This site on the target, UniProt protein F1RD40, poses a problem of mixed charge. Lysines and an arginine lie among aspartates and glutamates, with little hydrophobic surface, so a binder must replace the water around groups of both signs with suitable partners. None of the antibody Fv designs here has been made or tested, and all structures and binding effects are predictions.

Target: FNISVQSGYEAISQELCVVTCLKDLTSVVDIKTSSRPAMIGSLTDGSTETFWESGDEDKNKTKSITISCVKGINASYVSVHVDNSRDIGNKVTSMIFLCGKAVEDLCRIKQIDLDSRHMGWVTSELPGGDHHVIKIELKGPENTLRVRQVKVLGWKEGESIKIAGQISASVAQQKNCEA

Starting Fv: VH: QVQLVQSGAEVKKPGASVKVSCKASGYRFTDYDINWVRQATGQGLEWMGWMNPYSGDTYYAQKFQGRVTMTRNTSISTAYMELSSLRSEDTAVYYCAREGWDYNYFDYWGQGTTVTVSS VL: QSVLTQPPSVSAAPGQKVTISCSGSSSNIGDNYVSWYQQLPGTAPKLLIYDNNKRPSGIPDRFSGSKSGTSATLGITGLQTGDEADYYCGTWDSSLDAGYVFGGGTKLTVL

Modelled complex:
Amino acid sequence: FNISVQSGYEAISQELCVVTCLKDLTSVVDIKTSSRPAMIGSLTDGSTETFWESGDEDKNKTKSITISCVKGINASYVSVHVDNSRDIGNKVTSMIFLCGKAVEDLCRIKQIDLDSRHMGWVTSELPGGDHHVIKIELKGPENTLRVRQVKVLGWKEGESIKIAGQISASVAQQKNCEA
Amino acid sequence: QVQLVQSGAEVKKPGASVKVSCKASGYRFTDYDINWVRQATGQGLEWMGWMNPYSGDTYYAQKFQGRVTMTRNTSISTAYMELSSLRSEDTAVYYCAREGWDYNYFDYWGQGTTVTVSS
Amino acid sequence: QSVLTQPPSVSAAPGQKVTISCSGSSSNIGDNYVSWYQQLPGTAPKLLIYDNNKRPSGIPDRFSGSKSGTSATLGITGLQTGDEADYYCGTWDSSLDAGYVFGGGTKLTVL
């Protein structure tokens, strides 16, 4: 999944398919890394030339990126950009996505494994419902690893559905907005 | 709700060992690391190490390498810290503390266990 | 001989504001998250601030944390007599013999 908000979805919701008006919410969520918070800006600066590199603070503990959403923010997808072809000594070969209402209530959504030369976005669809925390656990063969971007796609409560007209036409054609 | 309850005070002679217990309740014991921190009378806090209750993995501060052992019994949600070859300088209050889910802070602490080492 | 340096004491009147500094290096405060702990007399430490500036549930917003370079600061506004305590900063130190370190502690007196 590498969809921008405009190319995201023409899907139908109970009213007009809640995923049909995806926006980049990355600037309005709180992002924490398991180490080196000084490098968090590299995850949200829109550049795949900068990176967050995990730090010594992690030691043998799980390396992770945690995203917290305030009330009214509904995350639908989370995307993570890695470049194992450039980050030879800092590869990410597995990602586990978790979400929940609070950190103590996280449930595993999925695991995505990456080959040692993967370059690009890795995306997880988030389950519907009232979740406020998303955690991405990162694994790799080295002591440190690198992530180059994070994006959160979704919608804010109270916003109008900007492509409702297109979605209505797509509904008549049976959810072609998912194609 | 989250609670860490430690064993009672100990009086030991130099050269002996002490084993302090820390019983956790109100959360899933294996999900959070347990750290041990000590404080001599009128002094600051001194970190001793951490133990992962799920795996049993440990990491000890260099100062205590070779003298400290941190273990657990997951069936009773209890962590243990054993300090051997005690000296008078080991007289302190020993705390267990739960490390937060996202690491590097101690969100709940036991009440402390006073260990006195005297001849 | 704490790796993290705090003033040994600070004081202020009830209702006033105080700040407590914590100075370290790039291998600790510079690279890593900072936490603050309150220790009331005769009690165990209690977490006040984590992740440089976040408050756990139940900590009032008159407690705040910040970090700049290799220094961190705890701010307390609206001082109350119940705030008399020792305050410790803490963080991971990534030097060769890595481990968690606390500052030497600051005794706050509310006059």

Numbering is sequential along each chain and follows no antibody scheme. Binder residues carry VH or VL; all others belong to the target.

At the start, VH D33 and VH E99 form salt bridges with target K61, VH D102 and VL D51 with target K32, and VL K54 with target D30. VL W92 and VL S94 hydrogen-bond to target D56, and VH N104 to target E57. Each mutant is built on, and compared with, the best design so far, called the reference.

## Mutant 1

The VH R28→T + VH Y105→H + VL D97→S variant is predicted to be slightly better able to bind the target, and becomes the reference. VH Y105, in CDR-H3, grazes target K32, whereas none of the new residues keeps a contact. The smaller ring may ease crowding, but the three effects cannot be separated.

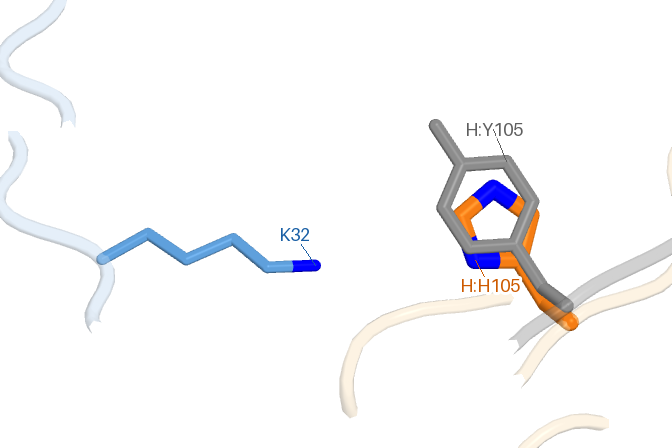
VH Y105→H near target K32, with the old side chain gray, the new one orange and the target blue. Only one of the repeated predictions is pictured each time, with dashes for its possible hydrogen bonds; some don't hold up in repeat predictions, and the text doesn't count them.

## Mutant 2

When VH D31→E + VH H105→Y + VL S94→N is introduced, predicted binding is greatly weakened, so the reference stays. The complex cannot be modelled reliably, leaving the new contacts unknown. Asparagine might disrupt the hydrogen bond from VL S94 to target D56, and the returning tyrosine is another suspect.

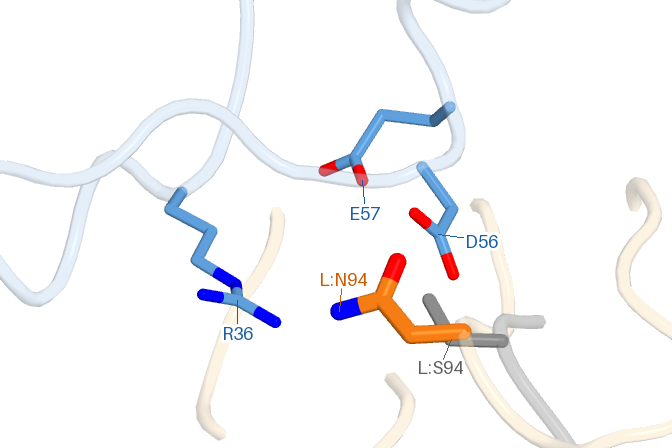
VL S94→N with target R36, D56 and E57.

## Mutant 3

Following VH H105→A + VH Y108→I, the Fv is expected to bind far more strongly, and both mutations are kept. Neither CDR-H3 position holds a target contact before or after, but their neighbours shift. VH D102 trades its salt bridge with target K32 for one with K135, VH W101 reaches target E104, and VH N104 hydrogen-bonds to target K61, which loses its bridge to VH D33. Removing bulk may let the loop settle differently.

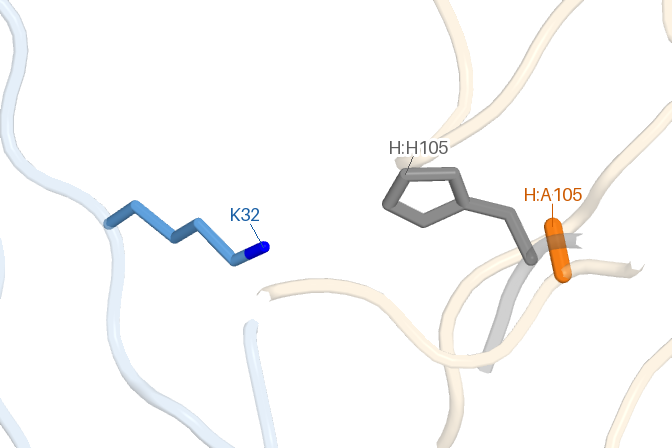
VH H105→A with target K32.

## Mutant 4

The VH Y54→N + VH A105→W + VH I108→Y variant is computed to be far less able to bind, and is dropped. Of the new residues only tryptophan reaches the target, brushing K32. VH D102 swings back from target K135 to K32, and VH W101 leaves target E104. This reversal suggests that a large ring at VH 105 obstructs the reference's loop arrangement.

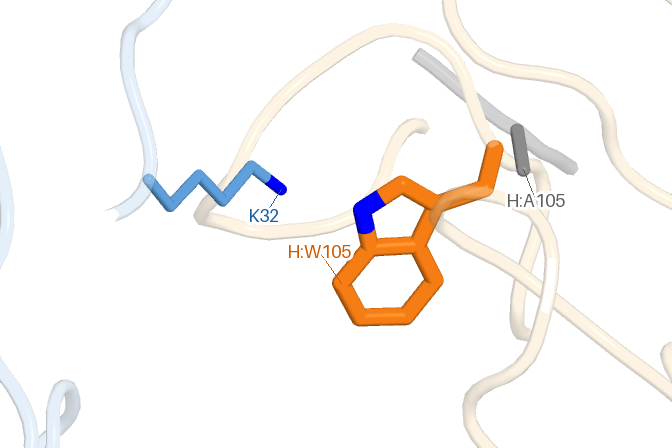
VH A105→W with target K32.

## Mutant 5

When VH N104→Q + VH A105→Y + VH I108→Y enters the reference, modelled binding is greatly weakened, and nothing is kept. No dependable structure emerges. Glutamine's extra methylene could misplace the amide that VH N104 offers to target E57 and K61, although the restored tyrosines might equally be responsible.

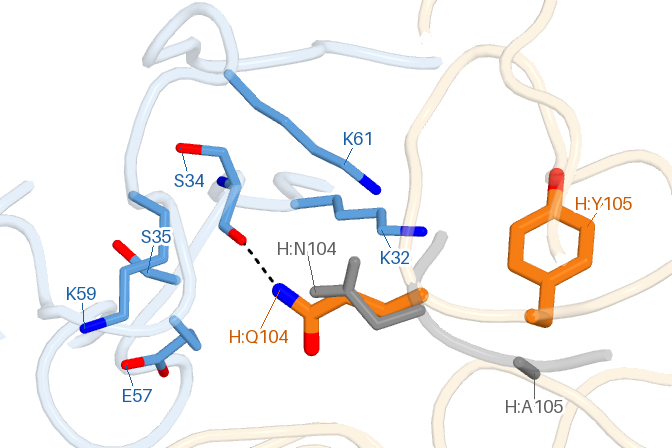
VH N104→Q + VH A105→Y with target residues including K32, E57 and K61.

## Mutant 6

Following VH W101→F + VH A105→Y, the Fv is predicted to bind more weakly, and the reference stands. Phenylalanine rests against target V103 and E104, as tryptophan does. Tyrosine, unlike alanine, skims target K32, and the salt bridges from VH D102 to target K135 and VH E99 to target K59 disappear. Suspicion therefore falls on the tyrosine.

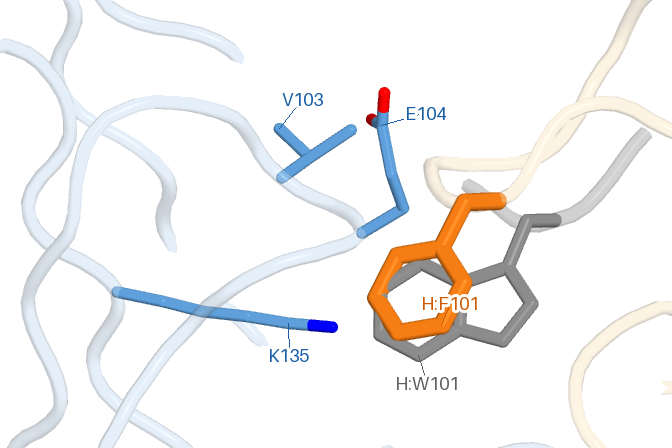
VH W101→F with target V103, E104 and K135.

## Mutant 7

The VH A105→Y + VH I108→Y + VL G99→H variant is expected to be much less able to bind, and is set aside. None of the replaced residues holds a target contact, and the mutant's placement is too uncertain to explain the loss. All three mutations add volume, so crowding among the loops is plausible.

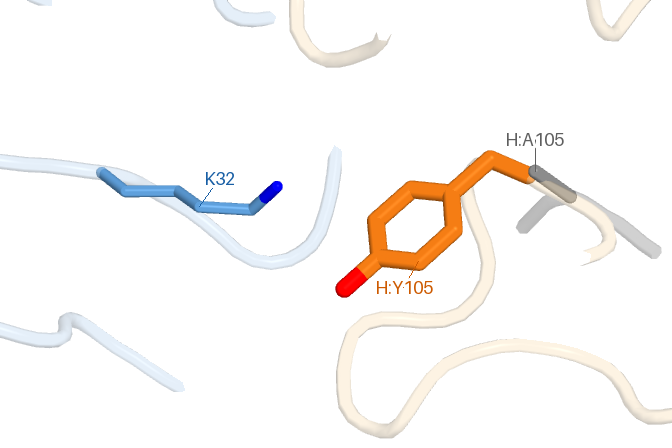
VH A105→Y with target K32.

## Mutant 8

When VH N104→P is introduced alone, predicted binding is essentially unchanged, and the reference remains. Proline still lies against target E57 but cannot donate asparagine's hydrogen bonds, and the polar links to target E57 and K61 vanish. New hydrogen bonds from the VH G100 backbone to target K61 and from VH D102 to target T66 may compensate. A well-connected residue can thus be replaceable.

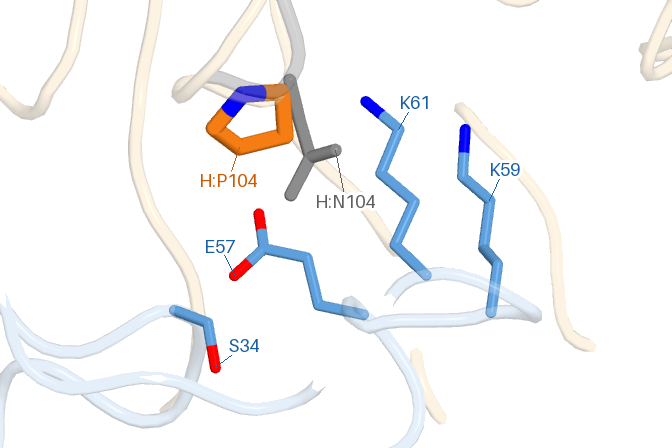
VH N104→P with target S34, E57, K59 and K61.

## Mutant 9

Following VH W101→F alone, the Fv is computed to bind slightly more strongly, and becomes the reference. The smaller ring keeps target E104 but loses V103, while VH W50 meets target N60 and VL W92 gains a hydrogen bond to target D56. Because mutant 6 differs only by VH A105→Y, its loss can now be assigned to that tyrosine.

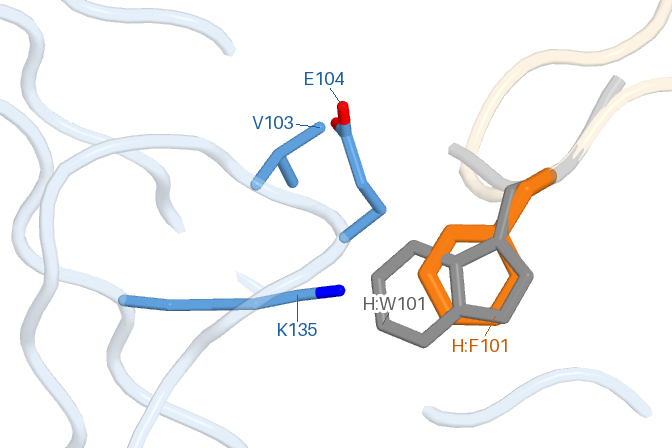
VH W101→F with target V103, E104 and K135.

## Mutant 10

The VH N104→P + VH A105→Y + VH I108→Y variant is predicted to be far less able to bind, and is rejected. Proline gives up asparagine's hydrogen bonds and scarcely reaches target E57. VH Y105 grazes target K32, and backbone-mediated hydrogen bonds from VH D102 to target K32 and VL Y33 to target T33 break. Since proline alone is tolerated in mutant 8, the tyrosines are the likelier cause.

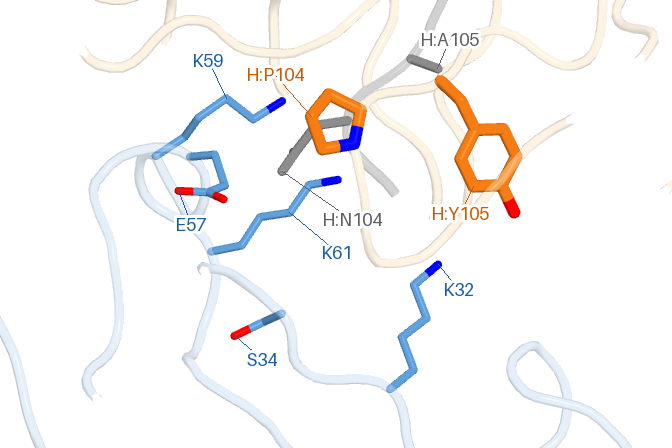
VH N104→P + VH A105→Y with target residues including K32, E57 and K61.

## Mutant 11

When VH D31→S + VL N32→K is introduced, modelled binding hardly changes, and neither mutation is kept. VH 31 stays out of contact. In CDR-L1, asparagine merely leans on target E57, whereas lysine adds salt bridges to target D56 and E57. It also approaches the positive target R36, and this repulsion, with the cost of shedding water, may cancel the gain.

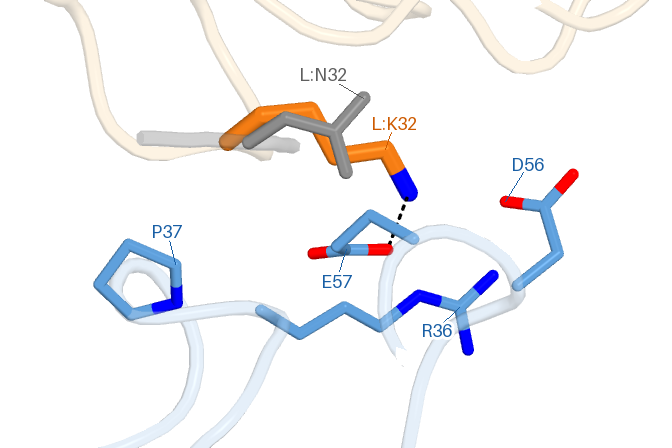
VL N32→K with target R36, P37, D56 and E57.

## Mutant 12

Following VH D33→S + VL N32→K, the Fv is expected to bind about as strongly as before, so the reference holds. Lysine meets the same mixture of attraction and repulsion, while VH N104 loses contacts with target E57. VH D33 only skirts target K59, N60 and K61 in this reference, perhaps explaining why serine, still brushing K61, is tolerated.

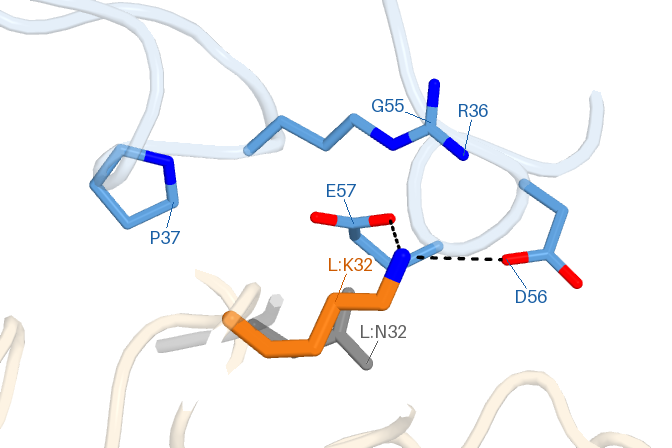
VL N32→K with target R36, P37, G55, D56 and E57.

## Mutant 13

The VH A105→Y + VL S35→H variant is computed to be less able to bind, and is discarded. Neither residue at VL 35 engages the target. Tyrosine again edges up to target K32, and the bridges from VH D102 to target K135 and VH E99 to target K59 are lost, echoing mutant 6.

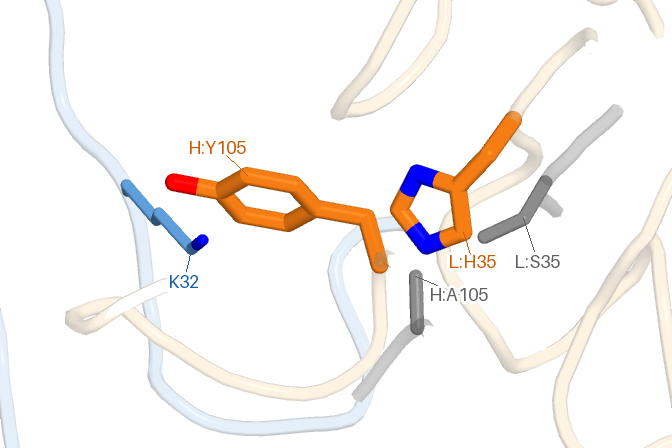
VH A105→Y + VL S35→H with target K32.

## Mutant 14

When VH N104→P + VL N32→K + VL Y100→I is introduced, predicted binding is slightly improved, giving a new reference. VH 104 releases target E57 and K61, while lysine bridges target D56 and E57, still near R36. VH D33 regains target K61. VL 100 makes no lasting contact either way, so the gain could reflect an indirect effect of isoleucine, or lysine taking over E57 as proline withdraws.

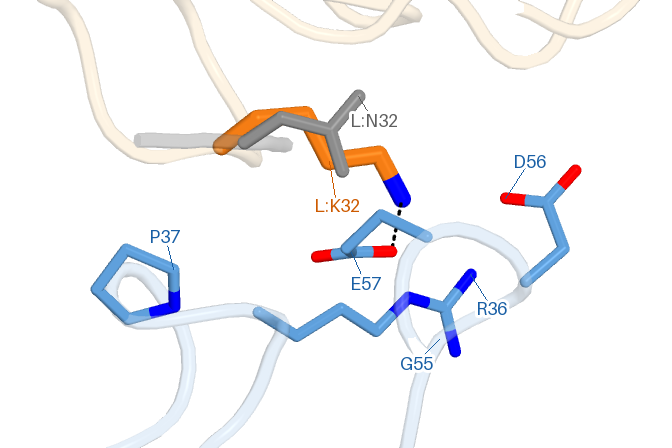
VL N32→K with target R36, P37, G55, D56 and E57.

## Mutant 15

Following VH D31→S + VH N35→H, the Fv is predicted to bind about as strongly as before, and the reference is retained. Both CDR-H1 positions remain out of contact. VH D33 switches its salt bridge from target K61 to K59, and VH N52 picks up target N60 while some aromatic packing is lost, apparently an even trade.

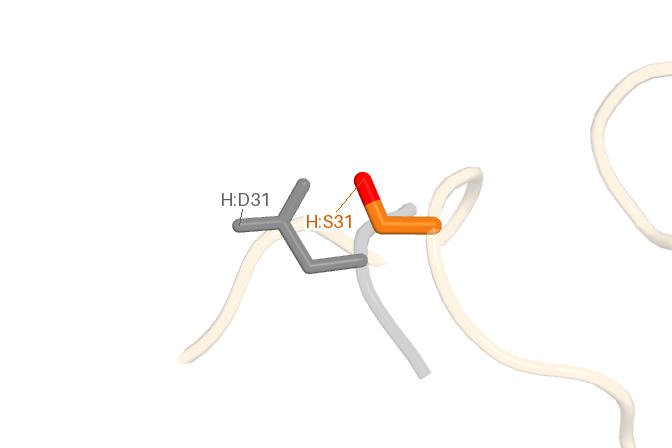
VH D31→S, with no target residue near enough to draw.

## Mutant 16

The VH I108→Y + VL S35→H variant is expected to be about as able to bind as the reference, and is not adopted. Neither position engages the target before or after, although some packing on target K32 and T33 is lost elsewhere. Tolerance of VH Y108 here suggests that VH 105 matters more in the earlier joint changes.

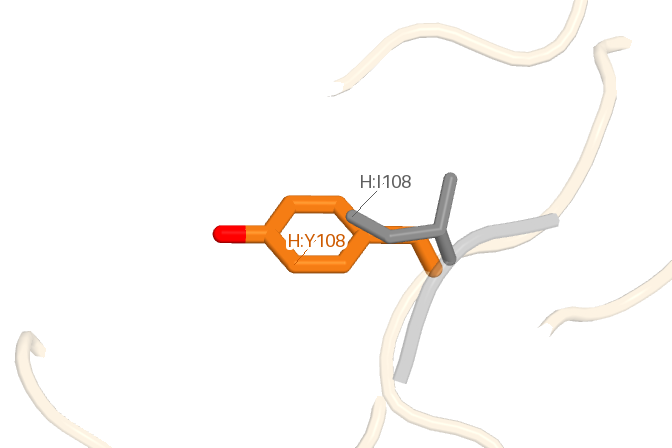
VH I108→Y, with no target residue near enough to draw.

## The resulting design

Mutant 14 is the overall best, with a confidently modelled interface and far better predicted binding than the start. It carries VH R28→T + VH W101→F + VH N104→P + VH Y105→A + VH Y108→I + VL N32→K + VL D97→S + VL Y100→I.

Final Fv: VH: QVQLVQSGAEVKKPGASVKVSCKASGYTFTDYDINWVRQATGQGLEWMGWMNPYSGDTYYAQKFQGRVTMTRNTSISTAYMELSSLRSEDTAVYYCAREGFDYPAFDIWGQGTTVTVSS VL: QSVLTQPPSVSAAPGQKVTISCSGSSSNIGDKYVSWYQQLPGTAPKLLIYDNNKRPSGIPDRFSGSKSGTSATLGITGLQTGDEADYYCGTWDSSLSAGIVFGGGTKLTVL

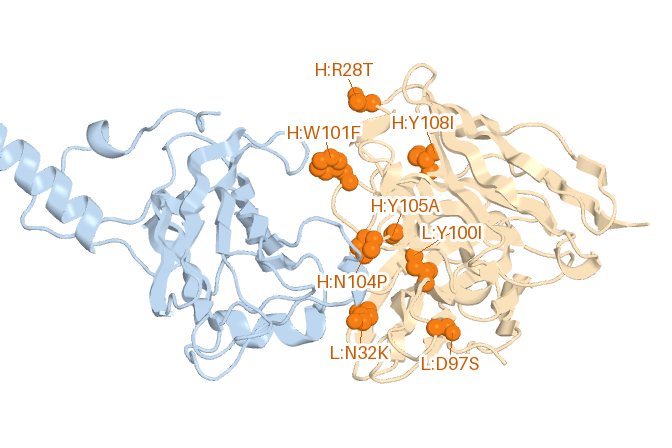
The final complex, with the target pale blue, the binder pale orange and side chains that differ from the start as orange spheres.

The predictions favor a binder that mirrors the target's charges. Acids at VH 33 and VH 99 face target K61, while those at VH 102, VL 51 and VL 31 face target K135, K32 and R36 respectively. Lysine at VL 54 meets target D30. Lysine at VL 32 suits target D56 and E57, although its individual benefit is unproven.

Aromatics supply much of the packing: VL Y33 against target K32, T33 and P37, and VH W50, VH Y59 and VL W92 around target K59. At VH 101, phenylalanine is slightly preferred to tryptophan. VH 104 accepts asparagine or proline, and serine at VL 94 is worth retaining for its hydrogen bond to target D56.

Above all, the predictions favor a small side chain, alanine, at VH 105, even though it holds no contact itself. Avoid tyrosine or tryptophan there: every mutant that introduces either is predicted to bind more weakly, probably because the ring disturbs the neighbours that carry the interface.